How does a small helical protein hold on to a surface that mixes oily patches with charges of both signs? That is the problem posed by this site on a GCN5-related N-acetyltransferase from Eubacteriales, and our starting point is a 65-residue minibinder. Every structure and binding outcome here is computed rather than measured.

The target sequence: MLQFKWAKSSDSERICQIIRVSFQKQAEELGITPEKYPNFVAFETAERVQSRMNQGDKAIMLFLKDKPIGTISYSVDKESWKGTIKRLAVIPEYRGNGYGQLLTNYAEGALKEHPVTCIELSIVAQFKGLKEYYQSLGYAVRESKRFATLPFEVLFMEKKIKGEMSGNTKFL

The starting binder: DLIEIIREAFFTGPRREVKRILEEIKRRTSDPAFLDFLEFLLFLLFFGQGFDIDDLIDRYRRRRR

Modelled complex:
Amino acid sequence: MLQFKWAKSSDSERICQIIRVSFQKQAEELGITPEKYPNFVAFETAERVQSRMNQGDKAIMLFLKDKPIGTISYSVDKESWKGTIKRLAVIPEYRGNGYGQLLTNYAEGALKEHPVTCIELSIVAQFKGLKEYYQSLGYAVRESKRFATLPFEVLFMEKKIKGEMSGNTKFL
Amino acid sequence: DLIEIIREAFFTGPRREVKRILEEIKRRTSDPAFLDFLEFLLFLLFFGQGFDIDDLIDRYRRRRR
């Protein structure tokens, strides 16, 4: 029995643990450590999860029965009406069951309740499987960028939303 | 001091206000290393690294030495 739940402040530690275990392999493949890159997603903390929620992020948890097995977060920029998806994580033992897609679909559905014009995300560019995964969901590469502070290239992807219908935005 | 303006923005403002301040500073500088730092902060602001602004400022200053 799968259940989606909106996260509360009391869920910050559970979300942190899901994120840490889910991104551990990425950190290993990149050869990075918390001493050098403490802000990388694999080195998440409950305090950072709480901080993002305080800044307006929404977090969604996926439970299988009573066990939290995945999470995703999103935000809306109400000046540009761009949605952002971030922190998609599924505990490794539950991967390969489509739960990542379910989480992404849920977050997209929530974003589409806003007058968003596109949904954006970013990934580590060298993980081509992630690129292909998001392309299969309708995301297209927009840009790649290398920041001086990161040992990897970031790939920005976006999915345009047809909510730009003119003349019918008075509910927006 | 632009760094202090950035630090205060992260302590006081919602994401929207921090974005506005960063983009204004970005428009007024031509220093490539500082532009890279500003774009990195904008990336983190929206794409989701929880971060300590003092740590990031310290890292930026060490790279400038």
């Amino acid at each position: 029995m799968l259940q989606f739940k909106w996260a509360k402040s009391s869920d910050s530690e559970r979300i942190c643990q899901i994120i840490r275990v889910s991104f551990q392999k990425q950190a290993e493949e990149l050869g990075i450590t918390p001493e050098k890159y403490p802000n990388f997603v694999a080195f998440e903390t409950a305090e950072r999860v709480q901080s993002r929620m305080n800044q307006g992020d929404k977090a969604i948890m996926l439970f299988l029965k009573d066990k939290p097995i995945g999470t995703i977060s999103y935000s809306v920029d109400k000046e540009s009406w761009k949605g952002t998806i971030k922190r998609l994580a599924v505990i490794p033992e539950y991967r390969g069951n489509g739960y990542g897609q379910l989480l992404t679909n849920y977050a997209e559905g929530a974003l589409k309740e806003h007058p968003v014009t596109c949904i954006e995300l970013s990934i580590v560019a060298q993980f081509k499987g992630l690129k292909e995964y998001y392309q299969s969901l309708g995301y297209a590469v927009r840009e790649s960028k290398r920041f001086a502070t990161l040992p990897f290239e970031v790939l920005f992807m976006e999915k345009k939303i047809k909510g730009e219908m003119s003349g019918n935005t008075k509910f927006l | 001091d632009l760094i202090e303006i950035i630090r205060e923005a992260f302590f006081t403002g919602p994401r929207r206000e921090v974005k506005r301040i960063l983009e204004e500073i970005k428009r007024r500088t031509s220093d490539p290393a500082f532009l890279d730092f500003l774009e990195f902060l904008l990336f983190l602001l929206f794409f989701g690294q929880g971060f300590d602004i003092d740590d990031l400022i310290d890292r930026y200053r060490r790279r400038r030495r």

Each mutant is made from the running best and compared with it. Changed residues belong to the binder, and the partners they touch belong to the target.

## G50->D

Loop residue G50 grazes the target's N39, R48 and R52. Would G50->D give a better binder? No, a worse one is predicted, with no reliable placement on the target. Despite the nearby arginines, this loop may need glycine's small size or flexibility more than a negative charge.

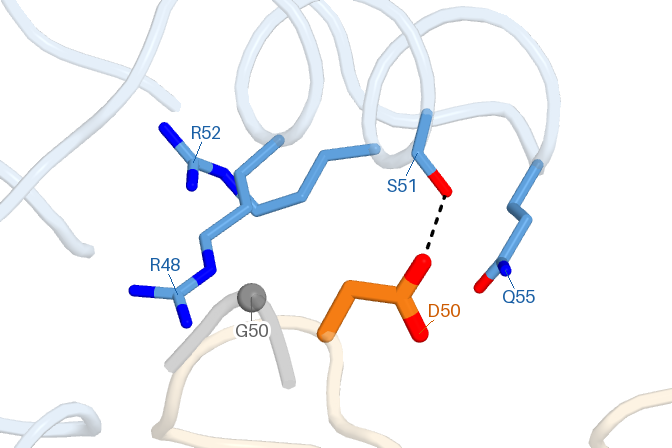
G50->D is shown with the old residue in gray, the new in orange, and target residues R48, S51, R52 and Q55 in blue. Dashes in these pictures mark polar contacts in a single prediction; the text goes by what most predictions agree on, which may be fewer bonds.

## E39->H and F46->Y

In helix 3, E39 forms a salt bridge with K145, while F46 rests against D77 and hydrogen-bonds to K86 through its backbone. Is the mutant with E39->H and F46->Y stronger or weaker? Weaker, by prediction. Its position on the target is uncertain, and neither change can be blamed alone.

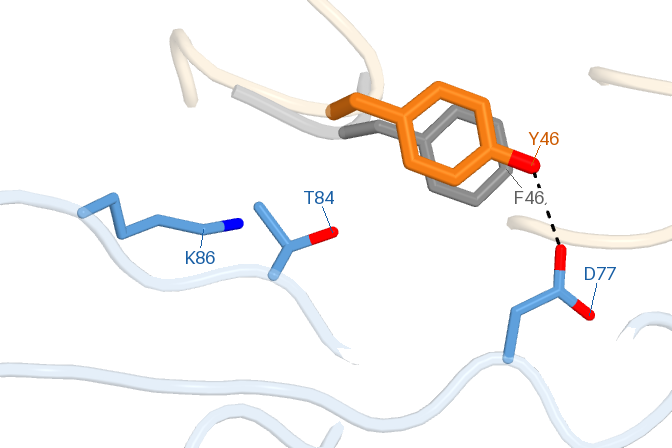
F46->Y is shown with target residues D77, T84 and K86.

## G50->E

Would G50->E, at the glycine beside N39, R48 and R52, compromise the binder's hold? Yes, that is the prediction, and no dependable bound arrangement emerges. Glutamate reaches farther than aspartate yet also loses, suggesting that this loop position poorly accommodates an acid, or perhaps any side chain.

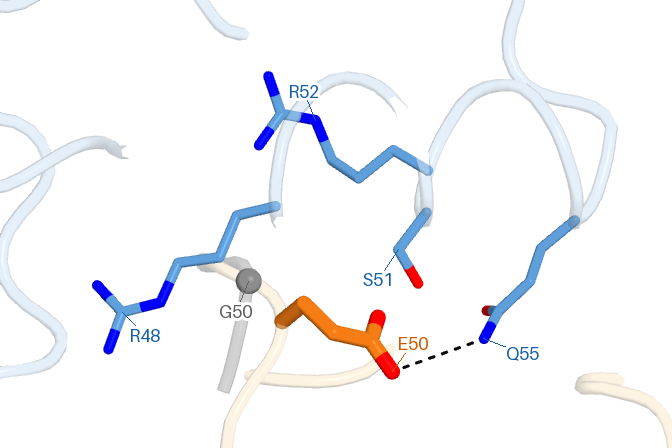
G50->E is shown with target residues R48, S51, R52 and Q55.

## F43->W

F43, in helix 3, nestles against F147, V154 and F156. Should F43->W bind worse than the running best? No, it is predicted to bind about equally, so F43 stays.

Tryptophan keeps those partners, reaches L150 and F152, and hydrogen-bonds to S122. Other binder residues gain contact with N39 but lose packing against A148, D77 and F156, so the gains and losses may cancel.

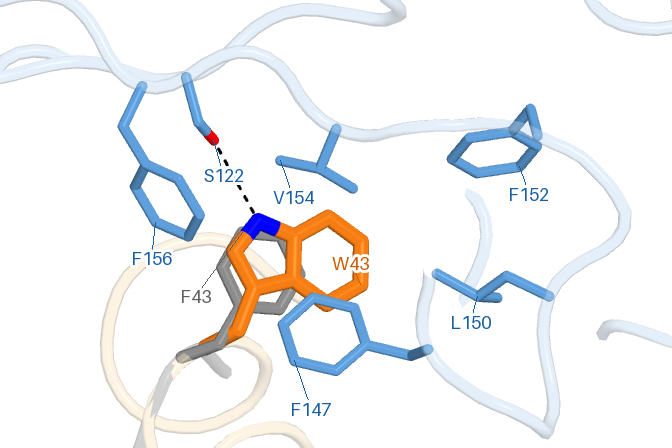
F43->W is shown with target residues S122, F147, L150, F152, V154 and F156.

## G48->H

The backbone of loop residue G48 hydrogen-bonds to R87. Would G48->H give a better binder? No, an equivalent one is predicted, and glycine stays. Histidine lies against R87 and hydrogen-bonds to it, perhaps just replacing one polar link with another.

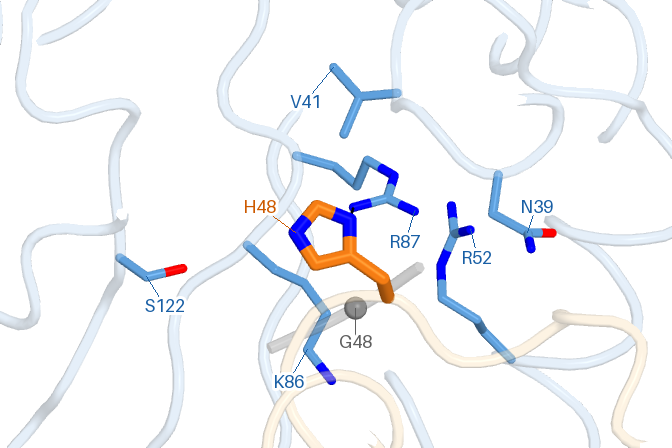
G48->H is shown with target residues including N39, R52, K86 and R87.

## F46->T

F46 leans on D77, with its backbone bonded to K86. Does F46->T make a stronger binder or a weaker one? A stronger one in the prediction, and it becomes the running best.

Threonine keeps the backbone bond and gives up the D77 contact. No new contact explains the gain, though a small polar side chain may suit these charged surroundings better than an aromatic ring.

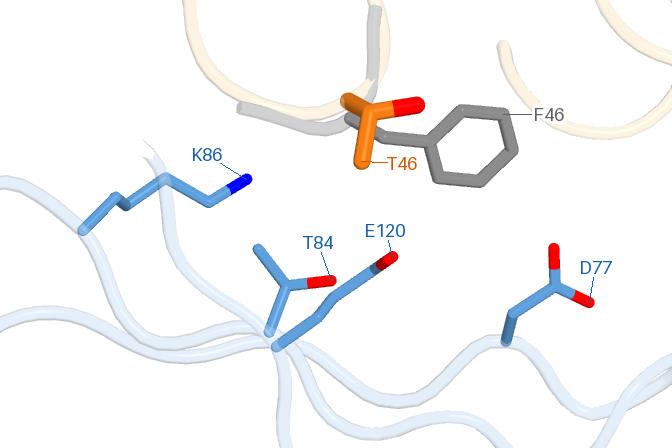
F46->T is shown with target residues D77, T84, K86 and E120.

## F47->V

F47, at the end of helix 3, sits against strand residues T84, E120, L121, S122 and F156, and its backbone bonds to R87. Would F47->V loosen the hold? Yes, predicted binding is far worse, with no trustworthy placement. Valine is probably too short to cover the surface beneath the ring.

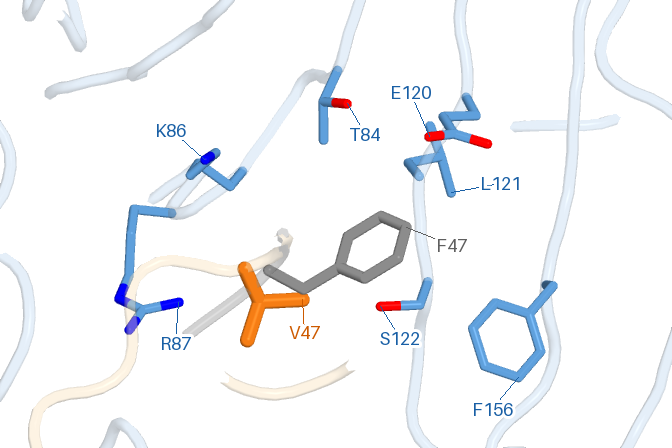
F47->V is shown with target residues including T84, E120, L121, S122 and F156.

## Q49->Y and G50->D

In the running best, loop residue Q49 hydrogen-bonds to R87 and the backbone of N39, while G50 brushes N39 and R48. Should Q49->Y with G50->D bind worse? Yes, it is expected to be far worse, and its bound position is unresolved. G50->D already hurt an earlier design, so tyrosine's share is unclear.

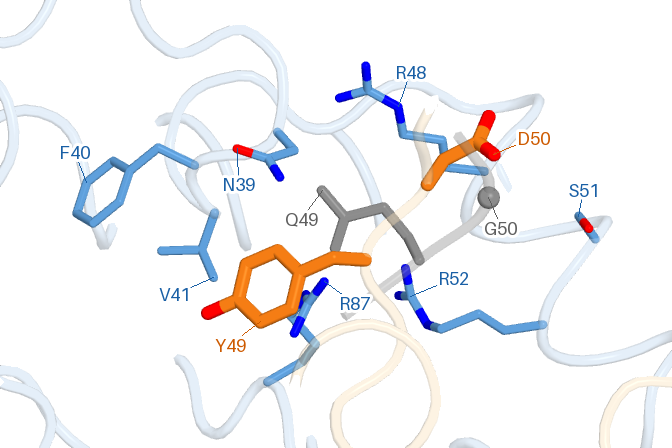
Q49->Y and G50->D are shown with target residues including N39, R48, R52 and R87.

## F40->N

F40, in helix 3, covers the target's loop residues F147, T149 and L150. Would F40->N improve the binder? No, the computed result is worse.

Asparagine still meets F147 and hydrogen-bonds to T149, but no longer reaches L150. The binder also loses links from K19 to D77 and from D36 to A148. A small amide seems a poor substitute for a ring on this largely oily patch.

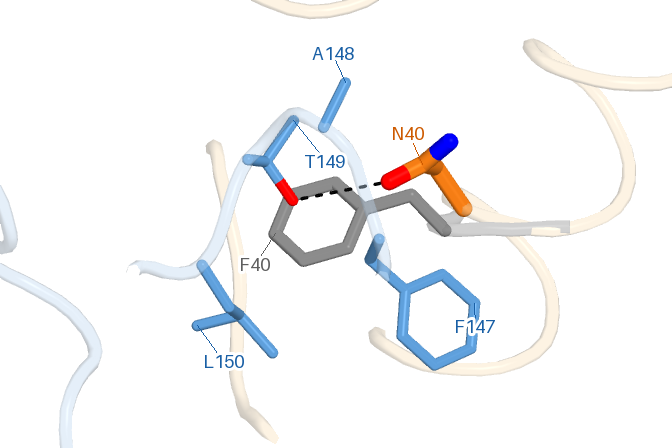
F40->N is shown with target residues F147, A148, T149 and L150.

## R59->V and R64->K

In helix 4, R59 now only skims the target's K36, and R64 has no lasting partner. Do R59->V and R64->K strengthen binding or weaken it? They are predicted to weaken it. V59 just reaches T149 and K64 remains unengaged, so the contacts do not explain the loss.

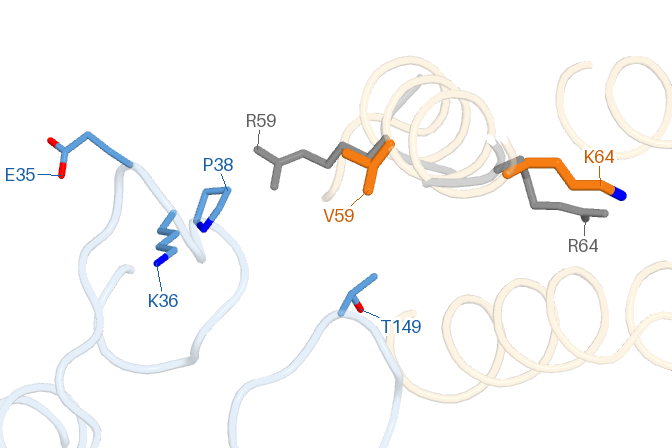
R59->V and R64->K are shown with target residues E35, K36, P38 and T149.

## D36->Y and G48->Y

D36, in helix 3, touches A148 and hydrogen-bonds to its backbone, while G48 now lightly contacts R52, K86 and R87. Would D36->Y with G48->Y compromise the hold? Yes, severely, according to the prediction, which finds no convincing fit. The added rings may crowd the interface, but their effects cannot be separated.

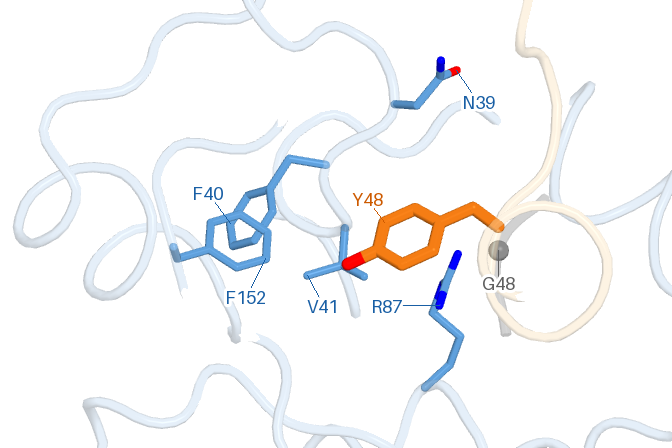
G48->Y is shown with target residues N39, F40, V41, R87 and F152.

## L44->Y

L44, in helix 3, has no consistent contact with the target. Should L44->Y bind worse? No, modelled binding is about the same, and leucine stays. Tyrosine lies against N39 and hydrogen-bonds to its backbone, which may only repay the cost of shedding water.

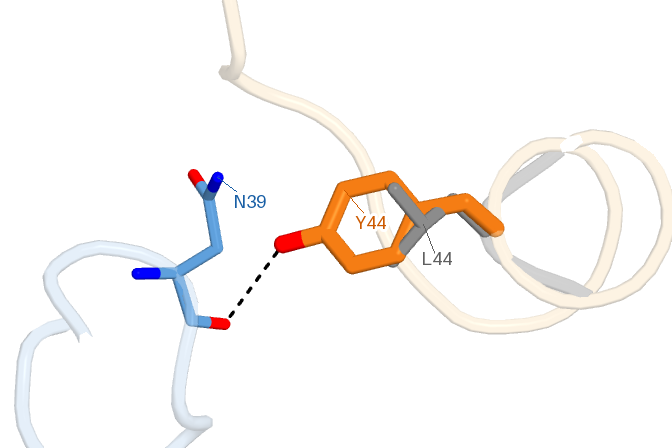
L44->Y is shown with target residue N39.

## F47->I

F47 still spans T84, E120, L121, S122 and F156. Would F47->I give a better binder? No, a far worse one is predicted, without a settled position on the target. Isoleucine and valine are both oily and both lose badly, suggesting that the ring's flat shape and reach matter.

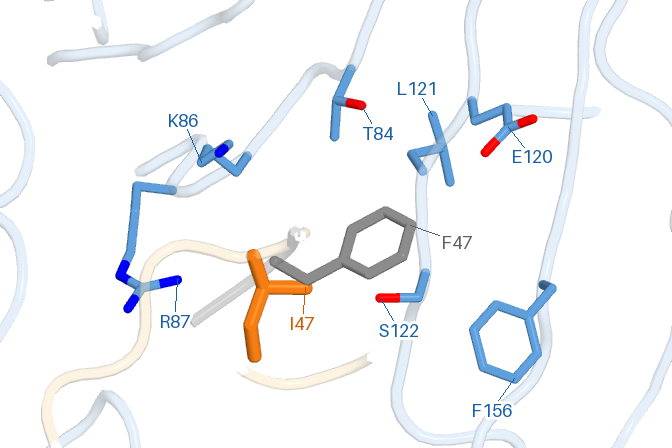
F47->I is shown with target residues including T84, E120, L121, S122 and F156.

## E39->G

E39 lies along K145 and pairs with its charge. Is the E39->G mutant stronger or weaker? Neither: predicted binding is equivalent, and glutamate stays. Glycine loses the salt bridge and merely grazes F147, so that charge pair probably contributes little overall.

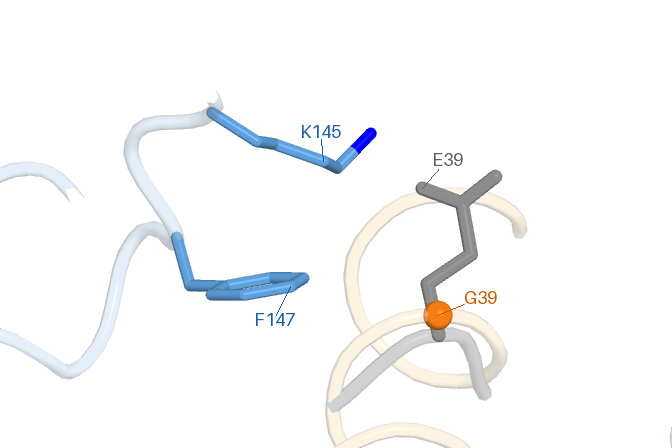
E39->G is shown with target residues K145 and F147.

## E23->R and D36->N

E23, in helix 2, has no regular partner, while D36 touches A148 and bonds to its backbone. Would E23->R with D36->N compromise the hold? Unlikely; it is predicted to tighten, and this mutant becomes the running best.

R23 forms a salt bridge with D77. N36 hydrogen-bonds to the backbones of R146 and A148 and rests against F147. Arginine complements an acidic patch, and asparagine can donate hydrogen bonds that charged aspartate cannot, so either change or both could be responsible.

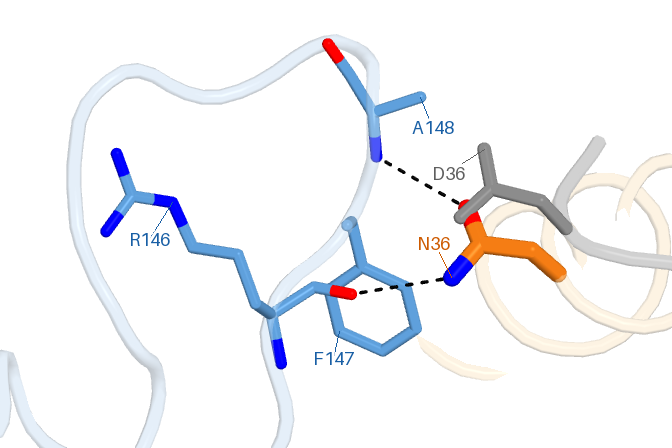
D36->N is shown with target residues R146, F147 and A148.

## R16->Q

R16, in helix 2, rests against E79. Should R16->Q bind worse than the running best? No, it is predicted to bind better, and the change is kept.

Glutamine hydrogen-bonds to D77, although the binder's N36 loses its F147 contact and A148 bond. With the binder's K19 and R23 nearby, a neutral donor may serve this patch while easing the crowding of positive charges on the helix.

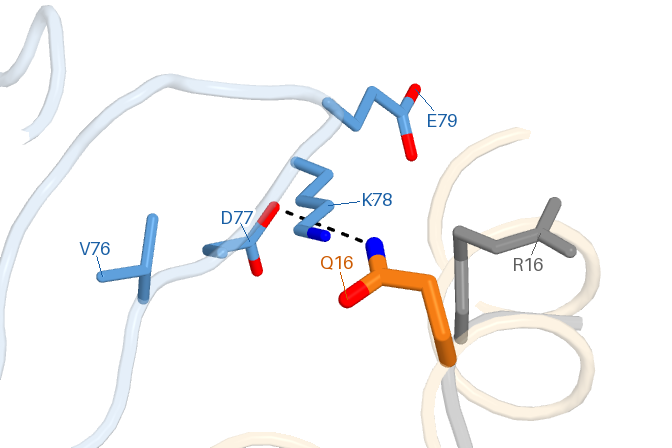
R16->Q is shown with target residues V76, D77, K78 and E79.

## The final design

The overall best carries R16->Q, E23->R, D36->N and F46->T. It is predicted to bind far better than the starting design, with a confidently modelled interface.

Its sequence: DLIEIIREAFFTGPRQEVKRILREIKRRTSDPAFLNFLEFLLFLLTFGQGFDIDDLIDRYRRRRR

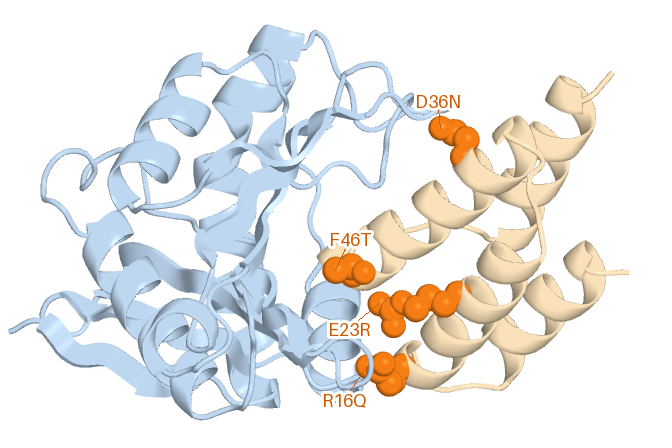
The final complex is shown with the target in pale blue, the binder in pale orange, and side chains that differ from the start as orange spheres.

## What this target wants

The predictions favor an aromatic face on binder helix 3: F40 against the target's F147, T149 and L150, F43 against F147, V154 and F156, and F47 across the strands around E120. Position 43 also accepts tryptophan, without gain.

Around that face, they favor polar side chains. Threonine suits binder position 46, while Q16, K19 and R23 converge on the target's D77, and R23 also pairs with E79. R23 and the backbone-binding N36 are supported only as a pair. The binder's R15 forms a salt bridge with D57, but neither R15 nor K19 is tested by a change.

The predictions argue against valine or isoleucine at binder position 47, asparagine at 40, and acids in place of G50, whose backbone bonds to the target's N39 in the final design. They also give no reason to chase extra contacts for their own sake: larger side chains at 43, 44 and 48 can touch more of the target without improving computed binding.